A largely helical face of a bacterial death-on-curing family toxin, part of a type II toxin-antitoxin system, presents a mixed chemical problem. Aliphatic and aromatic side chains lie beside charged ones, so a nanobody must cover nonpolar surface while accommodating polar groups. All structures and binding effects described here are computed, not measured.

Target sequence: MSSPSRKFRKNKASYQIPSVFDLAAAYAAGIILNHPFVDGNKRTGFLAAYVFLIINGWTLTASEAEAVDAVLALAVKDIGETAFSKWLKDRAVRGPADEA

Starting nanobody: EVQLVESGGGLVQAGDSLRLSCTASGRSFSIVLSAWFRQAPGKEREFVSVIIWDDGRTDYADSVRGRFSISADSAKNTVYLQMNSLKPEDTAVYYCAVAGLPDDKPGSFLGVEVHWGQGTQVTVSS

Residues are numbered sequentially along each chain, not by an antibody scheme. Every mutation is in the binder, and each mutant is compared with its parent, the best design so far.

## Mutant 1: D59N and F109W

Problem: In CDR2, binder Asp59 hydrogen-bonds to target Tyr27. In CDR3, Phe109 lies against target Lys42, Arg43, Phe46, Ala67, Val68 and Val71, and its backbone bonds to target Glu64. What do D59N and F109W do together?

Solution: The mutant is predicted to bind better and becomes the parent. Trp109 keeps those contacts and adds packing against target Glu64, while Asn59 only grazes the target. The larger ring may fill its site better, but this pair cannot separate the two effects.

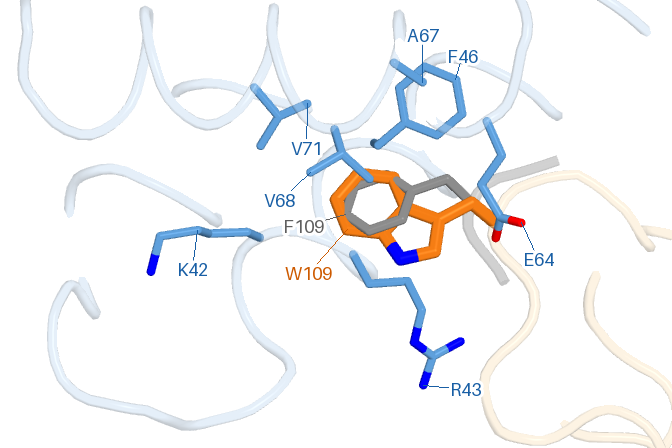
F109W beside target Lys42, Arg43, Phe46 and Glu64, with the old side chain gray, the new one orange and the target blue. Only one of the repeated predictions is pictured each time, with dashes for its possible hydrogen bonds; the text follows the consensus of the predictions, so the two can differ.

## Mutant 2: L101Q

Problem: Binder Leu101, in CDR3, rests on target Leu47. How does a polar amide fare here?

Solution: Predicted affinity rises, and L101Q is carried forward. Gln101 still touches target Leu47 and now hydrogen-bonds to target Arg43, so it probably suits this border between nonpolar and charged surface.

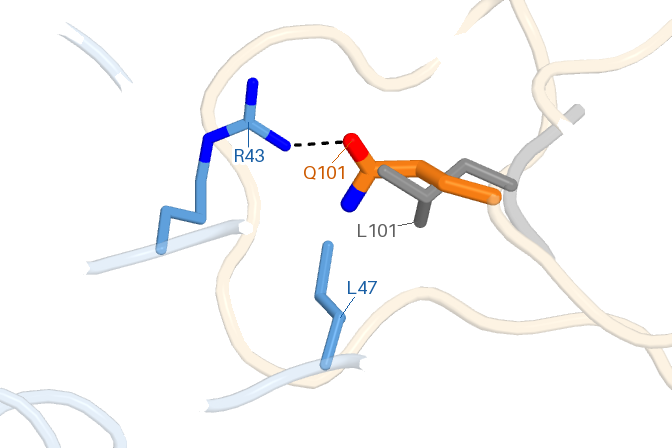
L101Q with target Arg43 and Leu47.

## Mutant 3: G100Y

Problem: Binder Gly100, in CDR3, just brushes target Val51. What follows from introducing a tyrosine?

Solution: G100Y ranks far lower and is discarded. Tyr100 finds no lasting contact, and binder Val32 loses target Ala48 and Val51. The loop may need glycine's small size or backbone freedom.

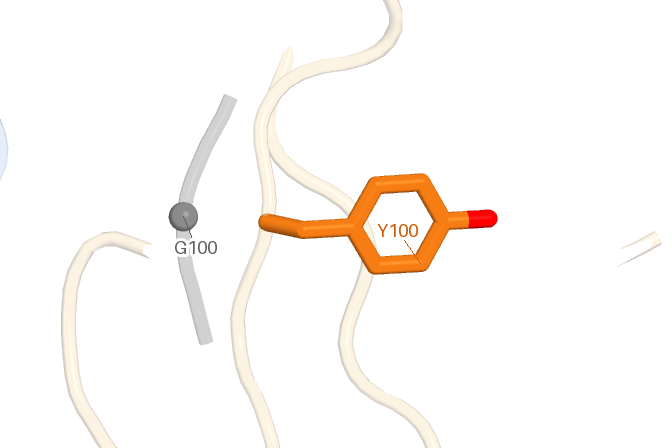
G100Y, with no target residue near enough to draw.

## Mutant 4: L33R

Problem: Binder Leu33, in CDR1, contacts target Val51 and Phe52. What is the effect of arginine?

Solution: L33R is predicted to impair binding severely, so the parent stays. No reliable pose emerges. Burying a long, charged side chain against this nonpolar patch is probably costly.

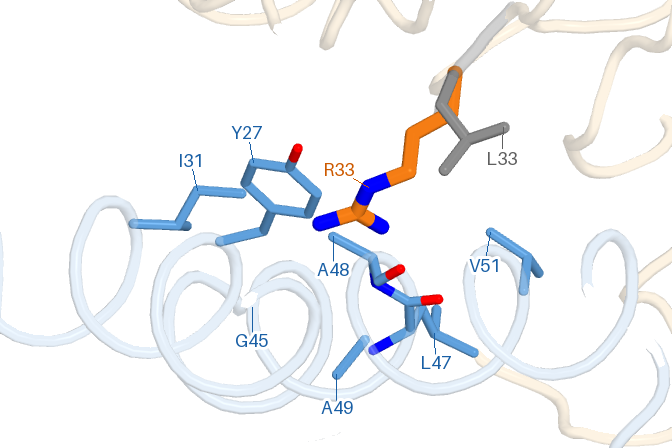
L33R laid onto the parent's pose, near target Leu47, Ala48 and Val51.

## Mutant 5: S108Q and V112I

Problem: In CDR3, binder Ser108 hydrogen-bonds to target Glu64, and Val112 sits against target Tyr50 and Val51. What happens when both grow?

Solution: Predicted affinity falls sharply, and neither mutation is kept. The binder's placement becomes uncertain. Crowding is plausible, but either change could be responsible.

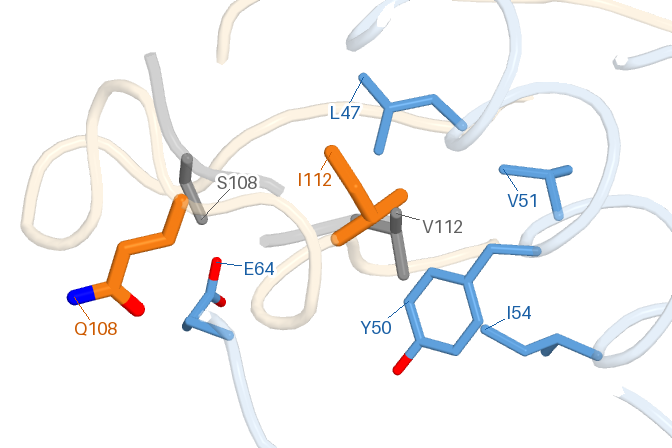
S108Q and V112I with target Tyr50, Val51 and Glu64.

## Mutant 6: L33F

Problem: Binder Leu33 meets target Val51 and Phe52. How does another hydrophobe, phenylalanine, compare?

Solution: L33F is predicted to bind far worse and is dropped. The pose shifts, with Phe33 touching target Thr44, Leu47, Ala48 and Val51 while binder Val32 and Val50 lose contacts. The ring seems to fit only by displacing the binder.

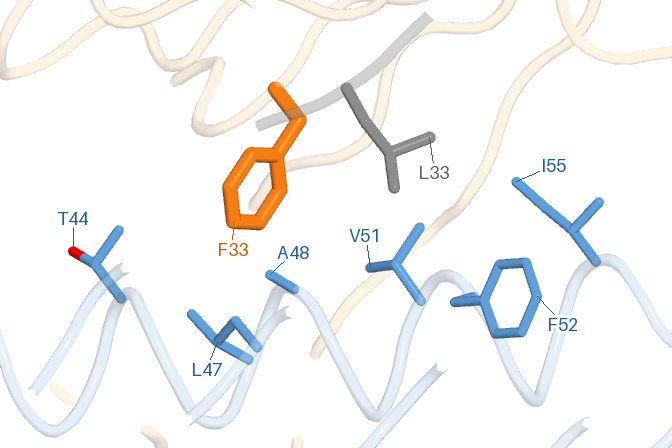
L33F among target Thr44, Leu47, Ala48, Val51 and Phe52.

## Mutant 7: D55V

Problem: Binder Asp55, in CDR2, lightly touches target Gly30 and Ile31. What does valine do here?

Solution: D55V ranks lower, leaving the parent unchanged. Val55 packs against target Ile31 and His35, but binder Asp54 loses target Thr44. The new packing may come at the expense of the loop's shape.

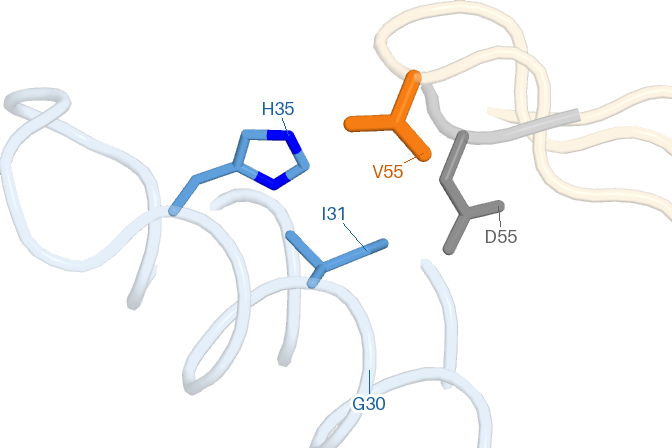
D55V with target Gly30, Ile31 and His35.

## Mutant 8: D54M and N59F

Problem: Binder Asp54, in CDR2, contacts target Ile31 and Thr44, and in this parent Asn59 hydrogen-bonds to target Tyr27. What if both become hydrophobic?

Solution: The pair is predicted to destabilize the complex and is rejected. Met54 retains both contacts, whereas Phe59 trades the hydrogen bond for contact with target Leu23. That trade may be the cost, though neither mutation is tested alone.

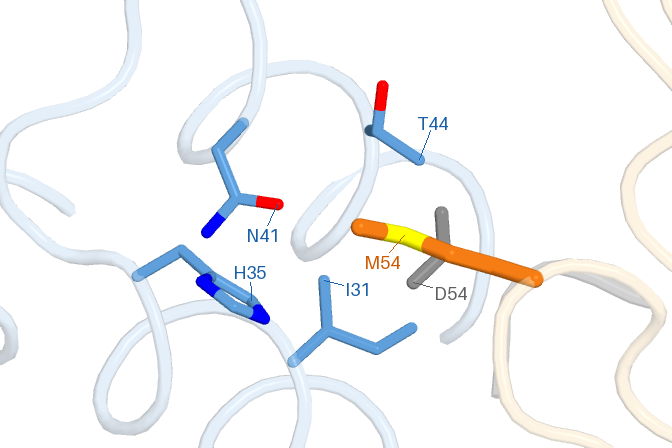
D54M with target Ile31, His35, Asn41 and Thr44.

## Mutant 9: V50I

Problem: Binder Val50, in CDR2, nestles against target Tyr27 and Phe52. What difference does one extra carbon make?

Solution: Predicted affinity falls, so valine stays. Ile50 touches the same residues, and the contacts do not explain the loss; space may simply be tight.

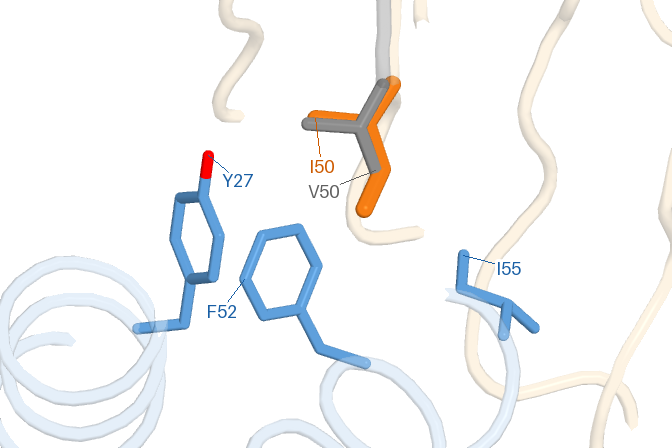
V50I with target Tyr27, Phe52 and Ile55.

## Mutant 10: D54G and L110V

Problem: Binder Asp54 touches target Ile31 and Thr44, while Leu110, in CDR3, spans target Phe46, Tyr50, Ser63 and Glu64. What happens when both shrink?

Solution: The mutant ranks far lower and is set aside. Gly54 makes no persistent contact, and Val110 reaches only target Glu64. Lost packing at either site, or both, probably accounts for the drop.

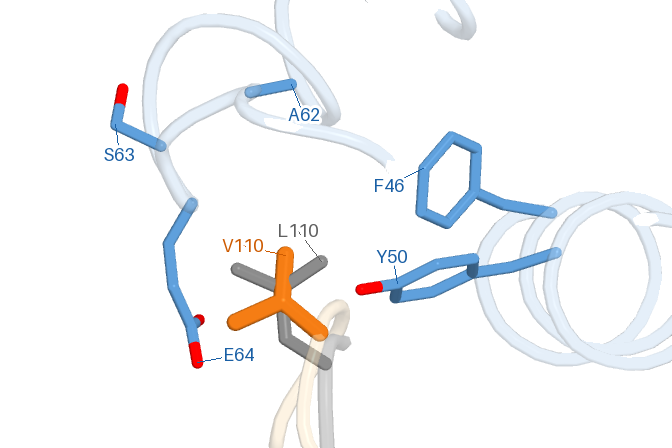
L110V with target Phe46, Tyr50, Ser63 and Glu64.

## Mutant 11: W109Q

Problem: Binder Trp109 lies between the target's Lys42, Arg43 and Phe46 and its helix from Glu64 to Val71. How does glutamine perform among these partly charged neighbors?

Solution: W109Q is predicted to bind far worse, and tryptophan remains. The complex has no dependable pose. Despite the nearby charges, this site appears to need a broad, mostly nonpolar ring.

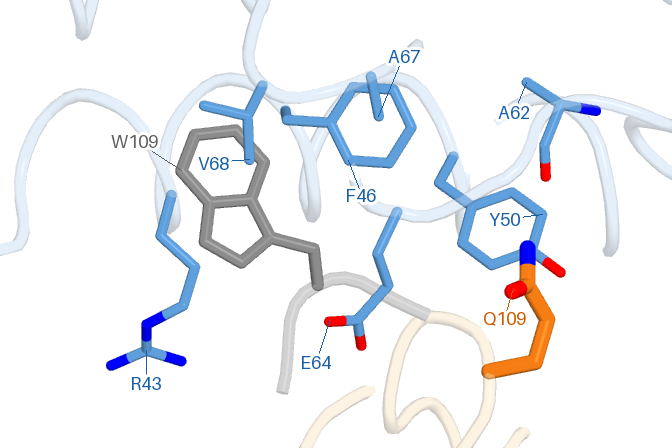
W109Q laid onto the parent's pose, near target Arg43, Phe46, Glu64 and Val68.

## Mutant 12: L110R

Problem: Binder Leu110 contacts target Phe46, Tyr50, Ser63 and Glu64. What does a positive charge near that glutamate do?

Solution: L110R is predicted to destabilize the complex greatly and is not kept. Arg110 merely skims target Glu64, without a salt bridge, and contacts in CDR1 and CDR2 also lapse. Leucine's packing against the two aromatic rings is probably what matters.

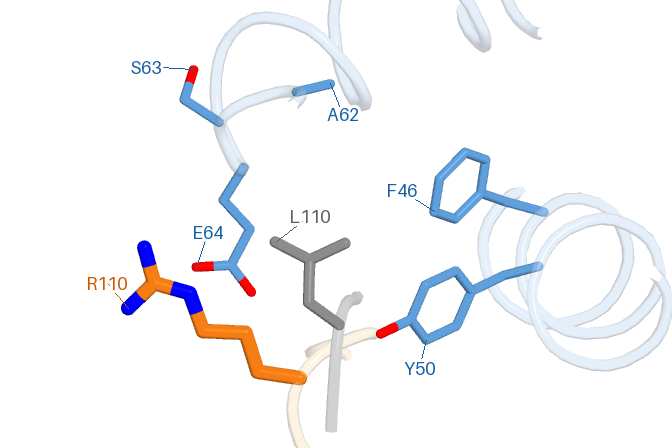
L110R with target Phe46, Tyr50 and Glu64.

## Mutant 13: N59S

Problem: Binder Asn59 hydrogen-bonds to target Tyr27. How does the shorter serine compare?

Solution: N59S ranks lower, and the parent stands. Ser59 both bonds to and packs against the target tyrosine, so local contacts offer no clear explanation. Elsewhere, binder Val32 loses target Val51.

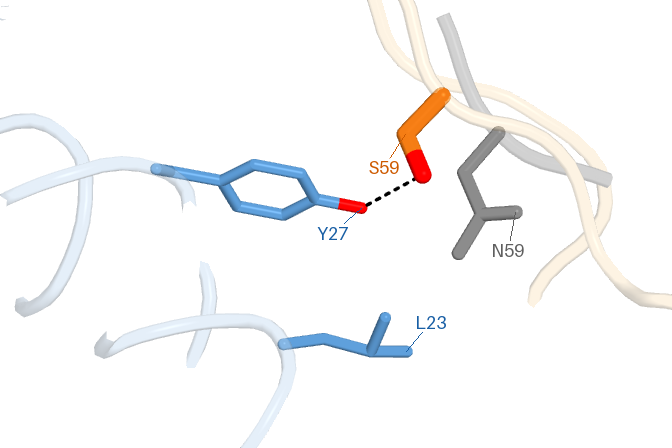
N59S with target Leu23 and Tyr27.

## Mutant 14: Q101W

Problem: Binder Gln101 hydrogen-bonds to target Arg43 and touches target Leu47. What does tryptophan bring?

Solution: Predicted affinity falls steeply, so glutamine is retained. Trp101 leans on target Arg43 without the hydrogen bond and leaves Leu47. The pose shifts and CDR1 loses packing, suggesting that the ring is too bulky.

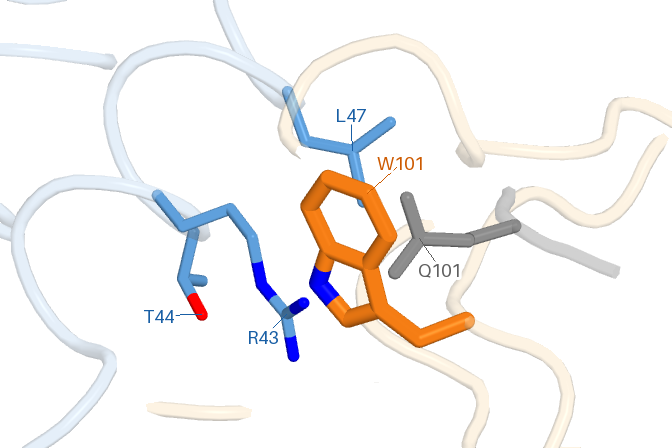
Q101W with target Arg43, Thr44 and Leu47.

## Mutant 15: V50Y and A97P

Problem: Binder Val50 contacts target Tyr27 and Phe52, while Ala97, at the base of CDR3, grazes target Ile55. What results from V50Y with A97P?

Solution: The pair is predicted to impair binding greatly and is discarded. Tyr50 touches only target Tyr27, Pro97 has no stable contact, and binder Arg57 loses target Ala26 and Tyr27. Crowding at position 50 would agree with V50I, but proline could also distort the backbone.

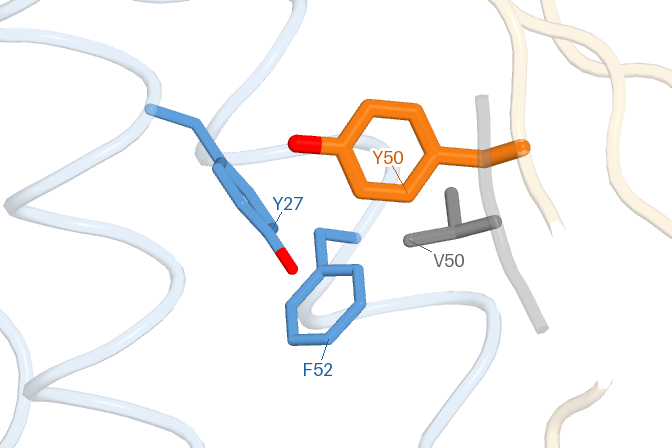
V50Y with target Tyr27 and Phe52.

## Mutant 16: L33S

Problem: Binder Leu33 rests on target Val51 and Phe52. How does a small polar residue fare?

Solution: L33S ranks far lower, and leucine stays. Ser33 makes only glancing contact with target Val51 and Ile55. Together with the arginine and phenylalanine results, this suggests a site that selects for both nonpolar character and leucine's size.

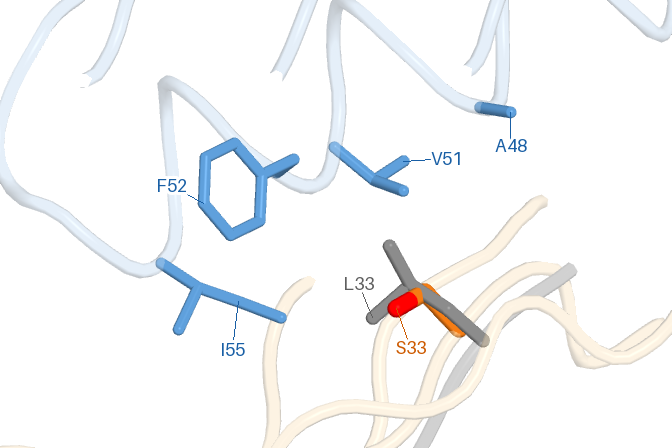
L33S with target Ala48, Val51, Phe52 and Ile55.

## Mutant 17: N59D

Problem: Binder Asn59 hydrogen-bonds to target Tyr27. What does restoring the original aspartate do?

Solution: N59D is predicted to improve binding and gives the new parent. Asp59 bonds to and packs against target Tyr27, although binder Arg57 loses its bond to the backbone of target Ala26. A carboxylate probably accepts the tyrosine's hydrogen bond better than asparagine or serine does. This also implies that F109W drove the gain in Mutant 1.

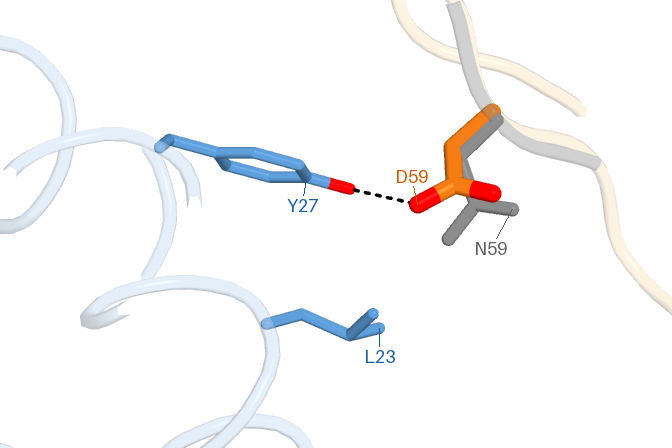
N59D with target Leu23 and Tyr27.

## Mutant 18: D104G

Problem: Binder Asp104, in CDR3, has no regular contact with the target. What does removing its side chain do?

Solution: Predicted affinity is about the same, and the parent is retained. Gly104 likewise stays clear of the target, so this side chain probably contributes little.

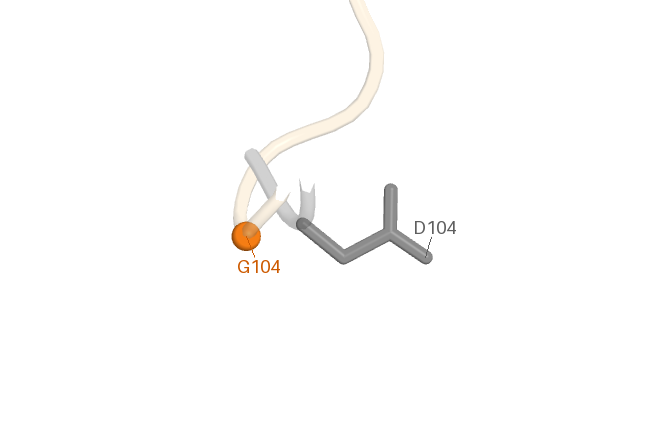
D104G, with no target residue within drawing range.

## Mutant 19: W109F and V114I

Problem: Binder Trp109 contacts target Lys42, Arg43, Phe46, Glu64, Ala67, Val68 and Val71, and Val114, in CDR3, touches target Ile55. What do W109F and V114I do together?

Solution: The mutant is predicted to bind far worse and is dropped. Phe109 keeps the backbone bond to target Glu64 but no longer packs against it, while Ile114 adds target Ile54. A preference for tryptophan fits the earlier results, though V114I may share the cost.

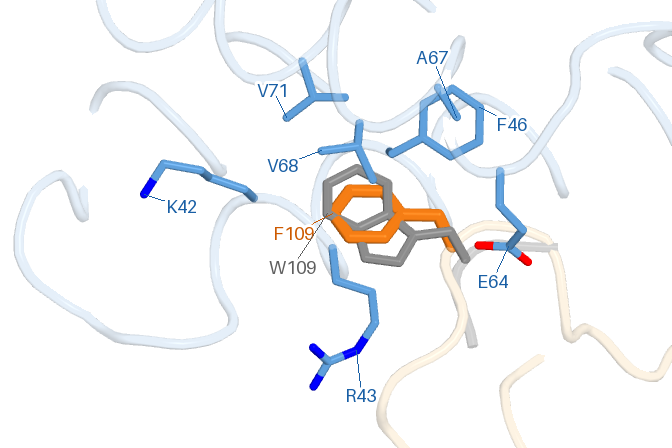
W109F with target Lys42, Arg43, Phe46, Glu64, Ala67, Val68 and Val71.

## The final design and its target

The best design is Mutant 17, which differs from the start only by L101Q and F109W. It is predicted to bind far better than the starting nanobody, with a confidently modelled interface.

Final nanobody: EVQLVESGGGLVQAGDSLRLSCTASGRSFSIVLSAWFRQAPGKEREFVSVIIWDDGRTDYADSVRGRFSISADSAKNTVYLQMNSLKPEDTAVYYCAVAGQPDDKPGSWLGVEVHWGQGTQVTVSS

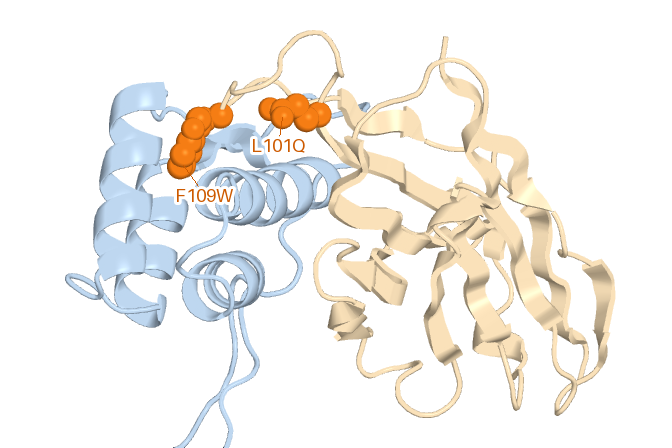
The final complex, with the target pale blue, the binder pale orange and the side chains changed from the start as orange spheres.

The predictions favor a large aromatic residue at binder position 109, with tryptophan the best tried, between target Phe46 and Val68. Beside it, they favor leucine at 110, against target Phe46 and Tyr50. The target's nonpolar patch around Val51 and Phe52 appears to need closely fitted aliphatic residues, namely binder Leu33 and Val50. Binder Val32, Val112, Val114, Phe37 and Trp116 extend this cover from target Leu47 to Ile55.

Polar groups are favored where they meet a specific partner: glutamine at 101 for target Arg43, and aspartate at 59 for target Tyr27. Binder Gly100 and Asp55 are best left as they are, whereas position 104 tolerates glycine.

The predictions argue against extra bulk at 33, 50, 100 and 101, and against polar or charged replacements at 33, 109 and 110. Added contacts are not expected to help when they disturb the fit of the rest of the binder.